Editing a minibinder against an Escherichia DUF2787 protein

The starting design was a 68-residue minibinder with three helices and an arginine-rich tail, modelled against a DUF2787 domain-containing protein from Escherichia.

Target sequence: MLDIYPSLSLILRYIYCLVFQGASSLNVVDVNPPLRNHHSAITINFRDKSYSPEKGGYHPVEIRLINSGDTWYFDYVTDFGYVGVVYPELEKTLDFSWTDGYAWAAFAGDLPDADGIELYKLWQQNFVAYWITGVFTTSVCWE

Starting design: MSLEERIEQIRFEVFGVKNPEVALKVLKLFLRRARREGYRSPEEIFEWAERLKEDLARGRARRRRRRR

Modelled complex:
């Protein structure tokens, strides 16, 4: 199993900023009690709208958290990139699953746990740095 | 084209210029996998990388729907 967690405060701060469907604010302190009782999962998508095969840009990212008991856990973190020269399409390029216990990267394949942990830490460090600069438009899907 | 130049092409094509540290790490893991699989020359490694790139680009069309 990957022993990797993004900072919980970062995810909660993100959730606070993303509950933007008409809400002017959401108290991050209330995420555990009221939101857990109403929802089993959240999927967060991060998109750089200018990302294209021709210009490059920041890869789309999808993060899913699941609720179990009083706690939210990471389900997966997936990074996507355009692949192909003639007909580029978005494909998974990195896939980290806590639920299924694997790390995978395009070309490298399934990774031993130690390599997966190291890659995730490096990826997360870069992702958080980009997120803070505001390059992503985000969307949230609650279940 | 040299091995290094071809490796940079794969890095650029898959990861772009925005994630250089991650792309380099993935590339190192790929080269280790290639050695483990018995590929020995730059030409063999590039041929395999191109095949993997084609498989990745056709992943949706070639996958049996979704991973289960």
């Amino acid at each position: 199993m990957l022993d990797i967690y993004p900072s919980l405060s970062l995810i909660l701060r993100y959730i606070y900023c993303l509950v933007f469907q008409g809400a002017s604010s959401l108290n991050v302190v209330d995420v555990n009690p009221p939101l857990r009782n109403h929802h089993s999962a959240i999927t967060i998508n991060f998109r750089d709208k200018s990302y294209s095969p021709e210009k490059g840009g920041y890869h789309p990212v999808e993060i899913r958290l699941i609720n179990s008991g009083d706690t939210w856990y990471f389900d997966y973190v997936t990074d996507f990139g355009y692949v192909g020269v003639v007909y580029p399409e978005l494909e998974k390029t990195l896939d980290f699953s806590w639920t299924d216990g694997y790390a995978w990267a395009a070309f490298a394949g399934d990774l031993p746990d130690a390599d997966g942990i190291e890659l995730y830490k490096l990826w997360q460090q870069n992702f958080v740095a980009y997120w803070i600069t505001g390059v992503f438009t985000t969307s949230v899907c609650w279940e | 084209m040299s091995l290094e130049e071809r490796i940079e092409q794969i890095r650029f094509e898959v990861f772009g210029v925005k994630n250089p540290e991650v792309a380099l790490k993935v590339l190192k893991l790929f080269l280790r996998r290639a050695r483990r699989e018995g590929y020995r020359s730059p030409e063999e490694i590039f041929e395999w990388a191109e095949r993997l790139k084609e498989d990745l680009a056709r992943g949706r069309a070639r996958r049996r729907r979704r991973r289960r």

Binder residues I10 and V14 in helix 1, F30 and R33 in helix 2, and L52 and K53 in helix 3 gathered around F107, on a target loop. Helix 2 also ran along a target helix, where binder K25 and R32 formed salt bridges with target E118 and D115, respectively. Helix 3 reached the target strands at V83 and E91. All structures and outcomes described here were computed, not measured.

1. The K53Y edit replaced a helix 3 lysine that lay against target F107. Relative to the starting design, it strengthened the predicted association with the target. The tyrosine still met F107, added contacts with target V83 and G84, and hydrogen-bonded to the G84 backbone. Its broad ring and polar hydroxyl probably suited this mix of nonpolar surface and exposed backbone better than a flexible, charged chain. K53Y was carried forward into the running best.

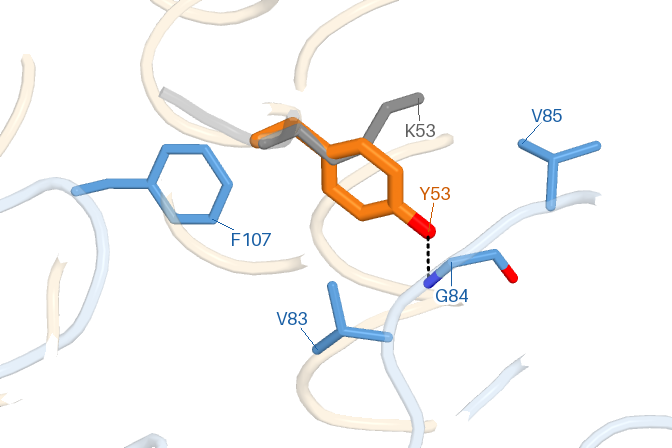
K53Y beside target V83, G84, V85 and F107, with the old side chain gray, the new one orange and target residues blue. These views use one predicted model apiece and draw its polar contacts as dashes; the description keeps to bonds found in a majority of the models.

2. A61Y enlarged a tail alanine that had no lasting contact with the target. Computed scoring placed the variant level with the running best. The tyrosine reached target W104, but a contact made from a presumably mobile tail may have gained no more than it cost in freedom of movement. Alanine stayed.

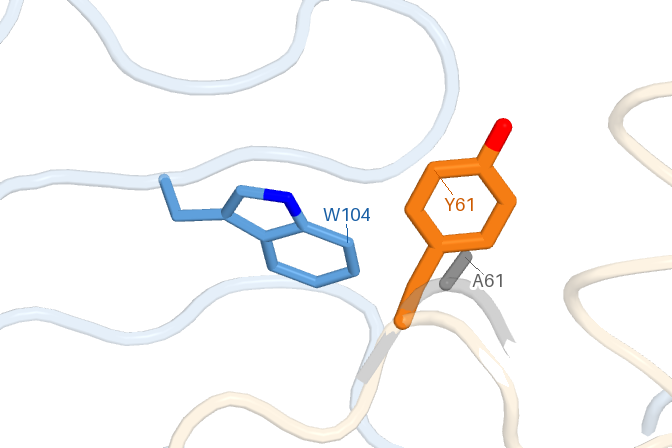
A61Y shown with target W104.

3. R11F put phenylalanine in place of a helix 1 arginine that had no regular partner on the target. Benchmarked against the running best, the variant ranked far higher for predicted binding. The new ring settled against target F107. Elsewhere, binder F15 gained contacts with target L94 and A106, and binder N19 hydrogen-bonded to target N126. Exchanging a charge for a nonpolar group plausibly completed the pocket around F107 and seated the neighbouring residues better. The edit was kept.

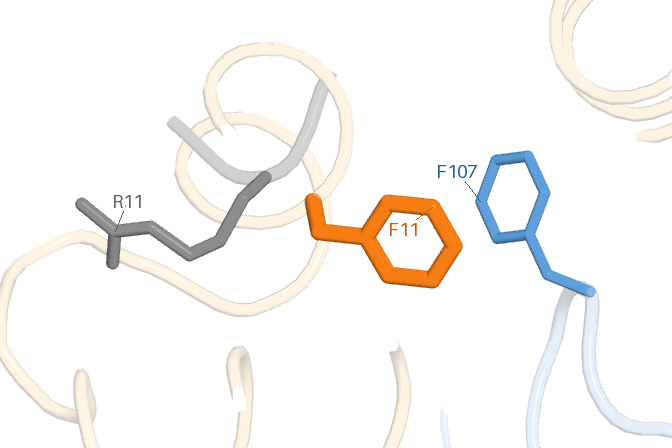
R11F shown with target F107.

4. R33I changed the helix 2 arginine that hydrogen-bonded to the backbone of target F107 and rested against A108. The substitution was predicted to reduce affinity sharply, and the binder could no longer be placed reliably on the target. Isoleucine's short, nonpolar side chain cannot donate a hydrogen bond, so an anchor to the loop was probably lost. Arginine stayed.

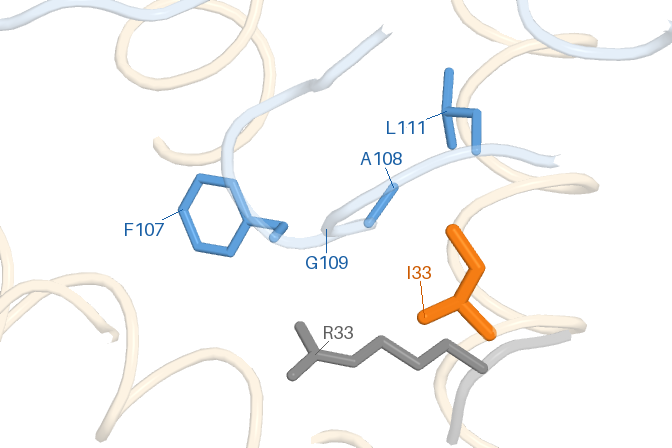
R33I, laid onto the earlier design's pose, with target F107, A108, G109 and L111.

5. R66D reversed the charge of a tail residue with no persistent target contact. With this edit, the binder was expected to rank alongside the running best. The aspartate found no partner either, which may explain the indifference, although the hydrogen bond from binder N19 to target N126 disappeared. The edit was dropped.

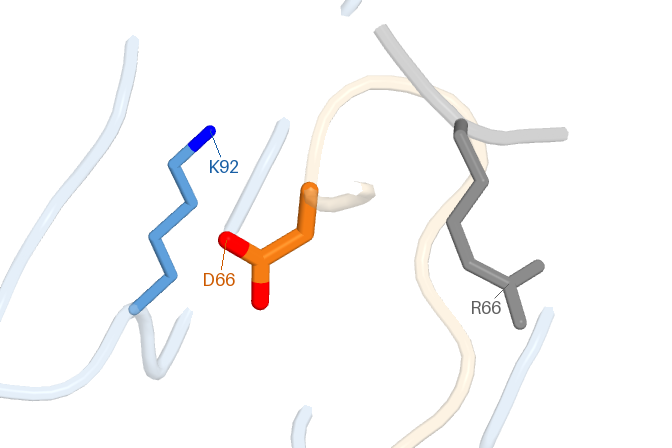
R66D with target K92, the old binder laid onto the new pose.

6. R65H replaced a tail arginine that only grazed target D100. Relative to the running best, it did not appreciably alter the modelled association. The histidine lay against target Y102 and binder E21 met target L122, while binder R68 came near the similarly charged target K92. These small changes may have offset one another, and the edit was not kept.

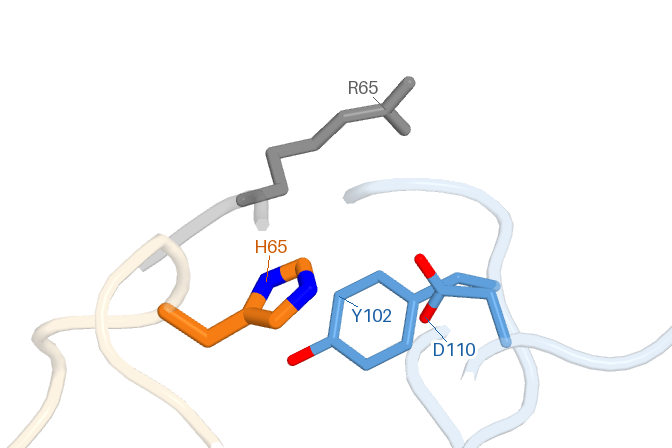
R65H with target Y102 and D110, the old binder laid onto the new pose.

7. K18E and R33Q came together. Binder K18, in a loop, touched target Y58 and Y130 and hydrogen-bonded through its backbone to Y130, while R33 held the target loop at F107 and A108. Computed scoring placed the pair below the running best. E18 kept the backbone bond and touched target G57 and Y58, but Q33 made no stable contact. Losing the arginine's hold seemed the likelier cause, though the edits were not tested separately. Neither was kept.

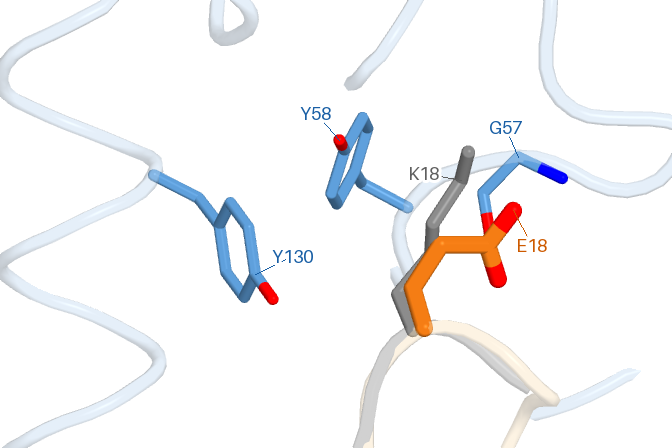
K18E shown with target G57, Y58 and Y130.

8. P20R in helix 2 and R58A in helix 3 changed two residues that made no sustained target contact. Against the running best, the variant ranked higher for predicted binding. Neither new side chain engaged the target, although the backbone of binder K18 gained a hydrogen bond to target N126. The contacts did not clearly explain the gain; an indirect effect on the helices was possible, and neither edit could be credited alone. Both were carried forward.

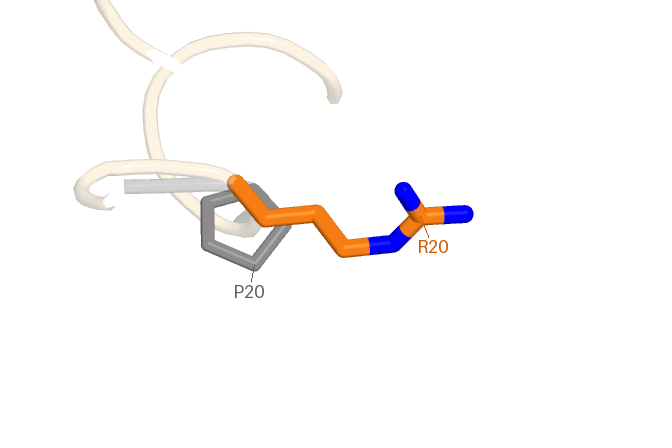
P20R, with no target residue close enough to be drawn.

9. R68K exchanged the binder's last residue, which brushed target T99 and D100, for another positive one. The substitution was predicted to be neutral for affinity. The lysine formed salt bridges with target D75 and D100 and touched T99. Charge pairs at a chain end often add little because water competes for them, which may have applied here. Arginine stayed.

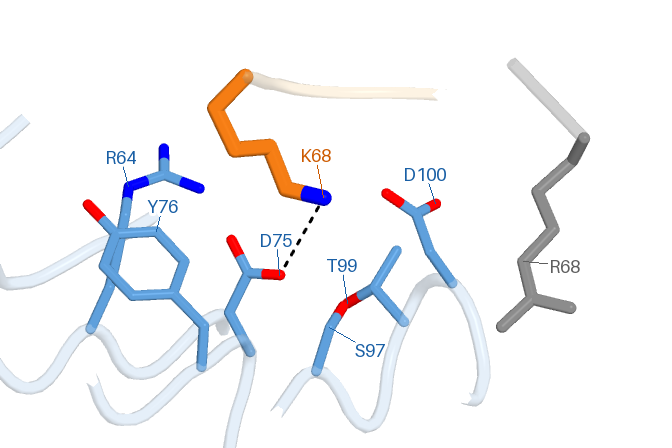
R68K with target D75, T99, D100 and their neighbours, the old binder laid onto the new pose.

10. F11H put a smaller, more polar ring at the helix 1 position that contacted target F107. With it, the binder was expected to rank alongside the running best. Histidine maintained that contact, and binder A61 met target W104. Phenylalanine itself therefore seemed unnecessary for covering F107, but it remained in the running best.

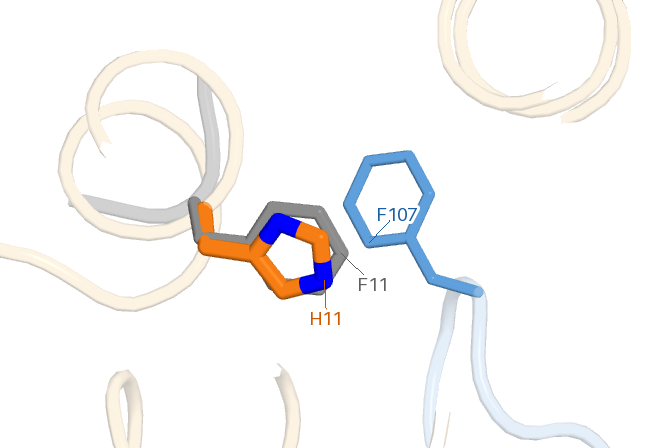
F11H shown with target F107.

11. K25R and R32H altered the helix 2 residues that formed salt bridges with target E118 and D115; K25 also lay along target L119 and L122. Relative to the running best, the pair left the predicted association about the same. R25 preserved the E118 bridge and both leucine contacts, whereas H32 lost hold of the target. The D115 bridge appeared dispensable, unless R25 compensated for it. Neither edit was kept.

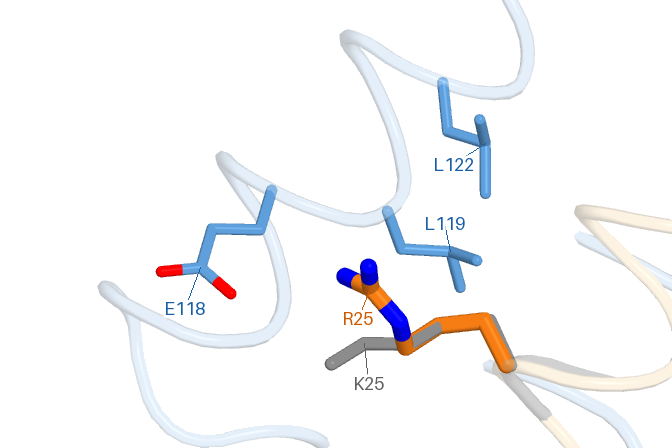
K25R shown with target E118, L119 and L122.

12. L56D introduced an acid where a helix 3 leucine nestled among target V83, E91 and A106. Computed scoring placed the variant far below the running best. The aspartate made no lasting contact, and binder Y53 lost its hydrogen bond to target G84. A short, negative side chain probably left the nonpolar patch uncovered and was repelled by E91. Leucine stayed.

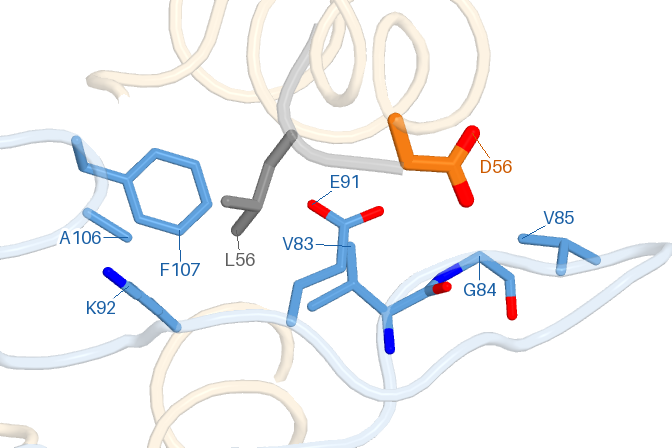
L56D shown with target V83, G84, E91, A106 and their neighbours.

13. E21A in helix 2 accompanied R68P at the tail's end. The glutamate had only skimmed target L122, and the arginine target T99 and D100. Benchmarked against the running best, the variant ranked about equally for predicted binding. A21 still skimmed L122 and P68 had no regular partner, suggesting that neither original side chain contributed much. Both edits were dropped.

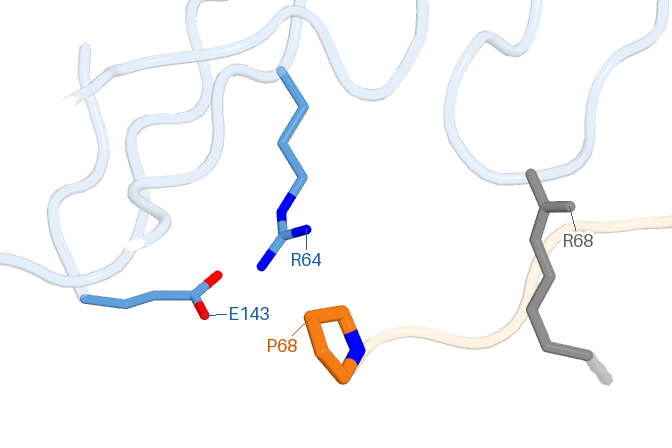
R68P with target R64 and E143, the old binder laid onto the new pose.

14. L52I moved the branch point of a helix 3 side chain that bordered target F107. The substitution was neutral with respect to computed affinity. Isoleucine still met F107, probably supplying a similar nonpolar surface. Elsewhere, the backbone of binder G16 bonded to target H59 and binder R68 touched target R64, while binder K18 left target G57. Leucine was retained.

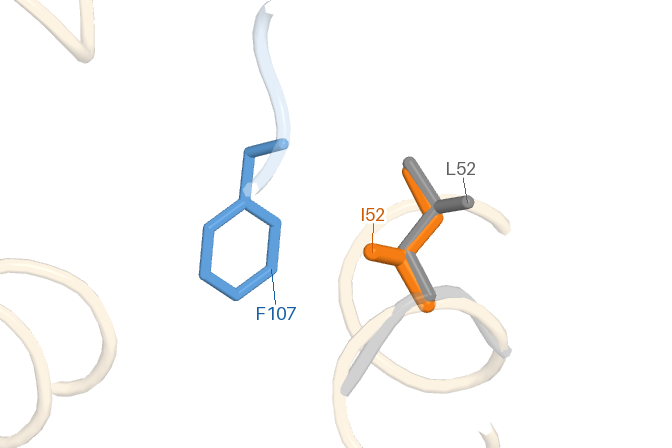
L52I shown with target F107.

15. R33L put leucine in place of the arginine that reached target A108 and the F107 backbone. With this edit, the binder was expected to rank far below the running best, and its position on the target became uncertain. Leucine suits helices better than isoleucine does, so their shared result pointed to the loss of arginine's reach and polar tip more than to helix strain. The edit was discarded.

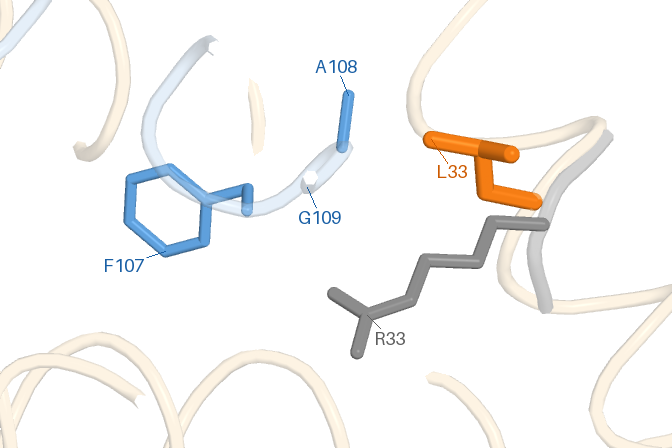
R33L, laid onto the earlier design's pose, with target F107, A108 and G109.

16. F11L exchanged the helix 1 ring beside target F107 for a branched aliphatic chain. Relative to the running best, the modelled association was essentially unchanged. Leucine still touched F107, so aromatic stacking was apparently not required. Binder F15 lost contact with target F107, binder V26 with target A105, and binder K18 lost its bond to target N126, all without evident cost. Phenylalanine stayed.

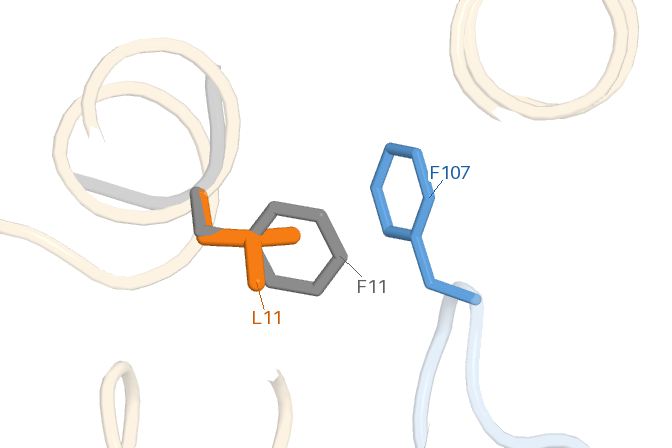
F11L shown with target F107.

17. R32Y and R33F put aromatic rings in place of adjacent helix 2 arginines, one paired with target D115 and the other bonded to the target F107 backbone. Computed scoring placed the variant far below the running best, and no dependable bound arrangement emerged. The earlier results at position 33 made R33F the likelier cause, though R32Y may have contributed. Neither was kept.

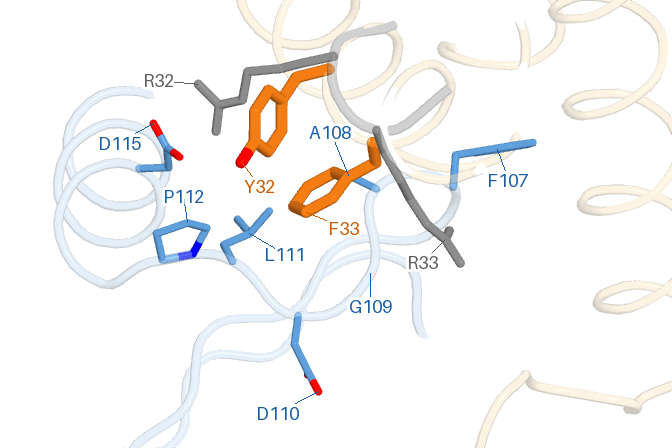
R32Y and R33F, laid onto the earlier design's pose, with target F107 through P112 and D115.

18. R68N placed a neutral amide at the tail's end, where arginine lightly touched target T99 and D100. Against the running best, the variant ranked about equally for predicted binding. Asparagine found no stable partner, consistent with a terminal position that added little. The edit was dropped.

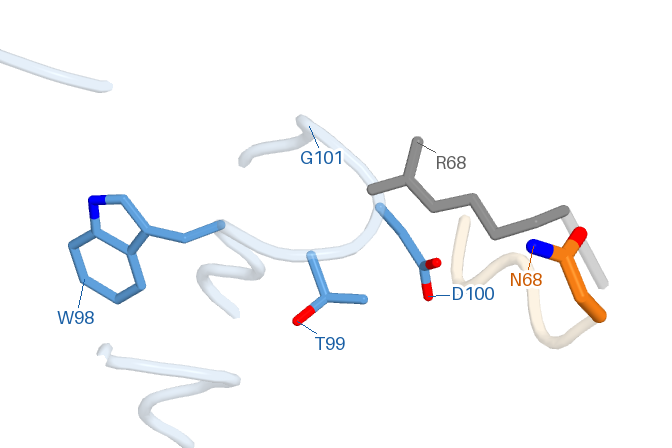
R68N shown with target W98, T99, D100 and G101.

19. F11V and F15L shrank two helix 1 side chains. Both had touched target F107, and F15 also met target T93, L94 and A106. Together, the substitutions were predicted to be neutral for affinity. Both new residues still reached F107, and L15 retained L94. Binder K18, V26 and Y53 lost their close packing with target Y130, A105 and F107, respectively, while binder R62 gained a salt bridge with target E91. Smaller nonpolar groups may have covered F107 adequately, or the new bridge may have offset the losses. Neither edit was kept.

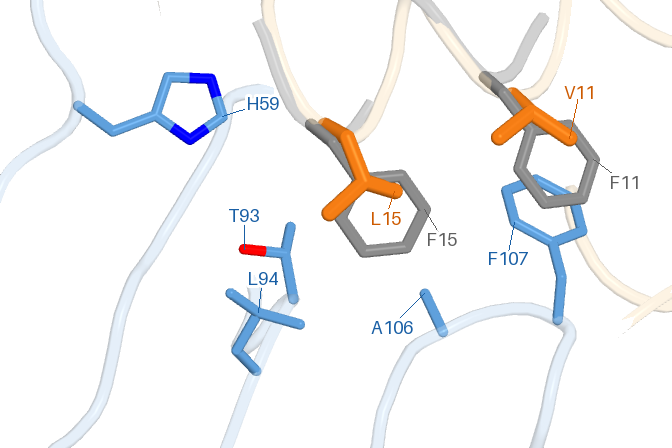
F11V and F15L shown with target H59, T93, L94, A106 and F107.

The best design overall was variant 8, carrying R11F, P20R, K53Y and R58A. It ranked far above the start for predicted binding, and its interface was modelled with confidence.

Final design: MSLEERIEQIFFEVFGVKNREVALKVLKLFLRRARREGYRSPEEIFEWAERLYEDLAAGRARRRRRRR

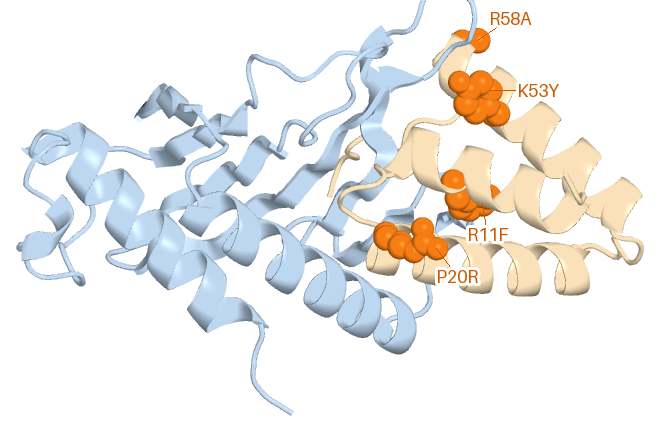
The final complex, with the target pale blue, the binder pale orange and side chains that differ from the start as orange spheres.

The predictions favored a binder that enclosed target F107 in a largely nonpolar pocket, formed here by positions 10, 11, 14, 15, 30, 52 and 53. At position 11, phenylalanine did far better than arginine, but histidine and leucine served about equally, as did valine alongside F15L. At the pocket's edges, the predictions favored tyrosine at 53 to reach target V83 and the G84 backbone, leucine at 56 to cover target V83 and A106, and arginine at 33 to hydrogen-bond to the F107 backbone. They also favored R20 and A58 as a pair, for reasons that remained unclear.

The changes to avoid, by these predictions, were an acid at binder position 56 and replacement of R33, especially by a nonpolar residue. Edits in the tail made little difference even when they added contacts, so the more promising place to work was around the target's F107 loop.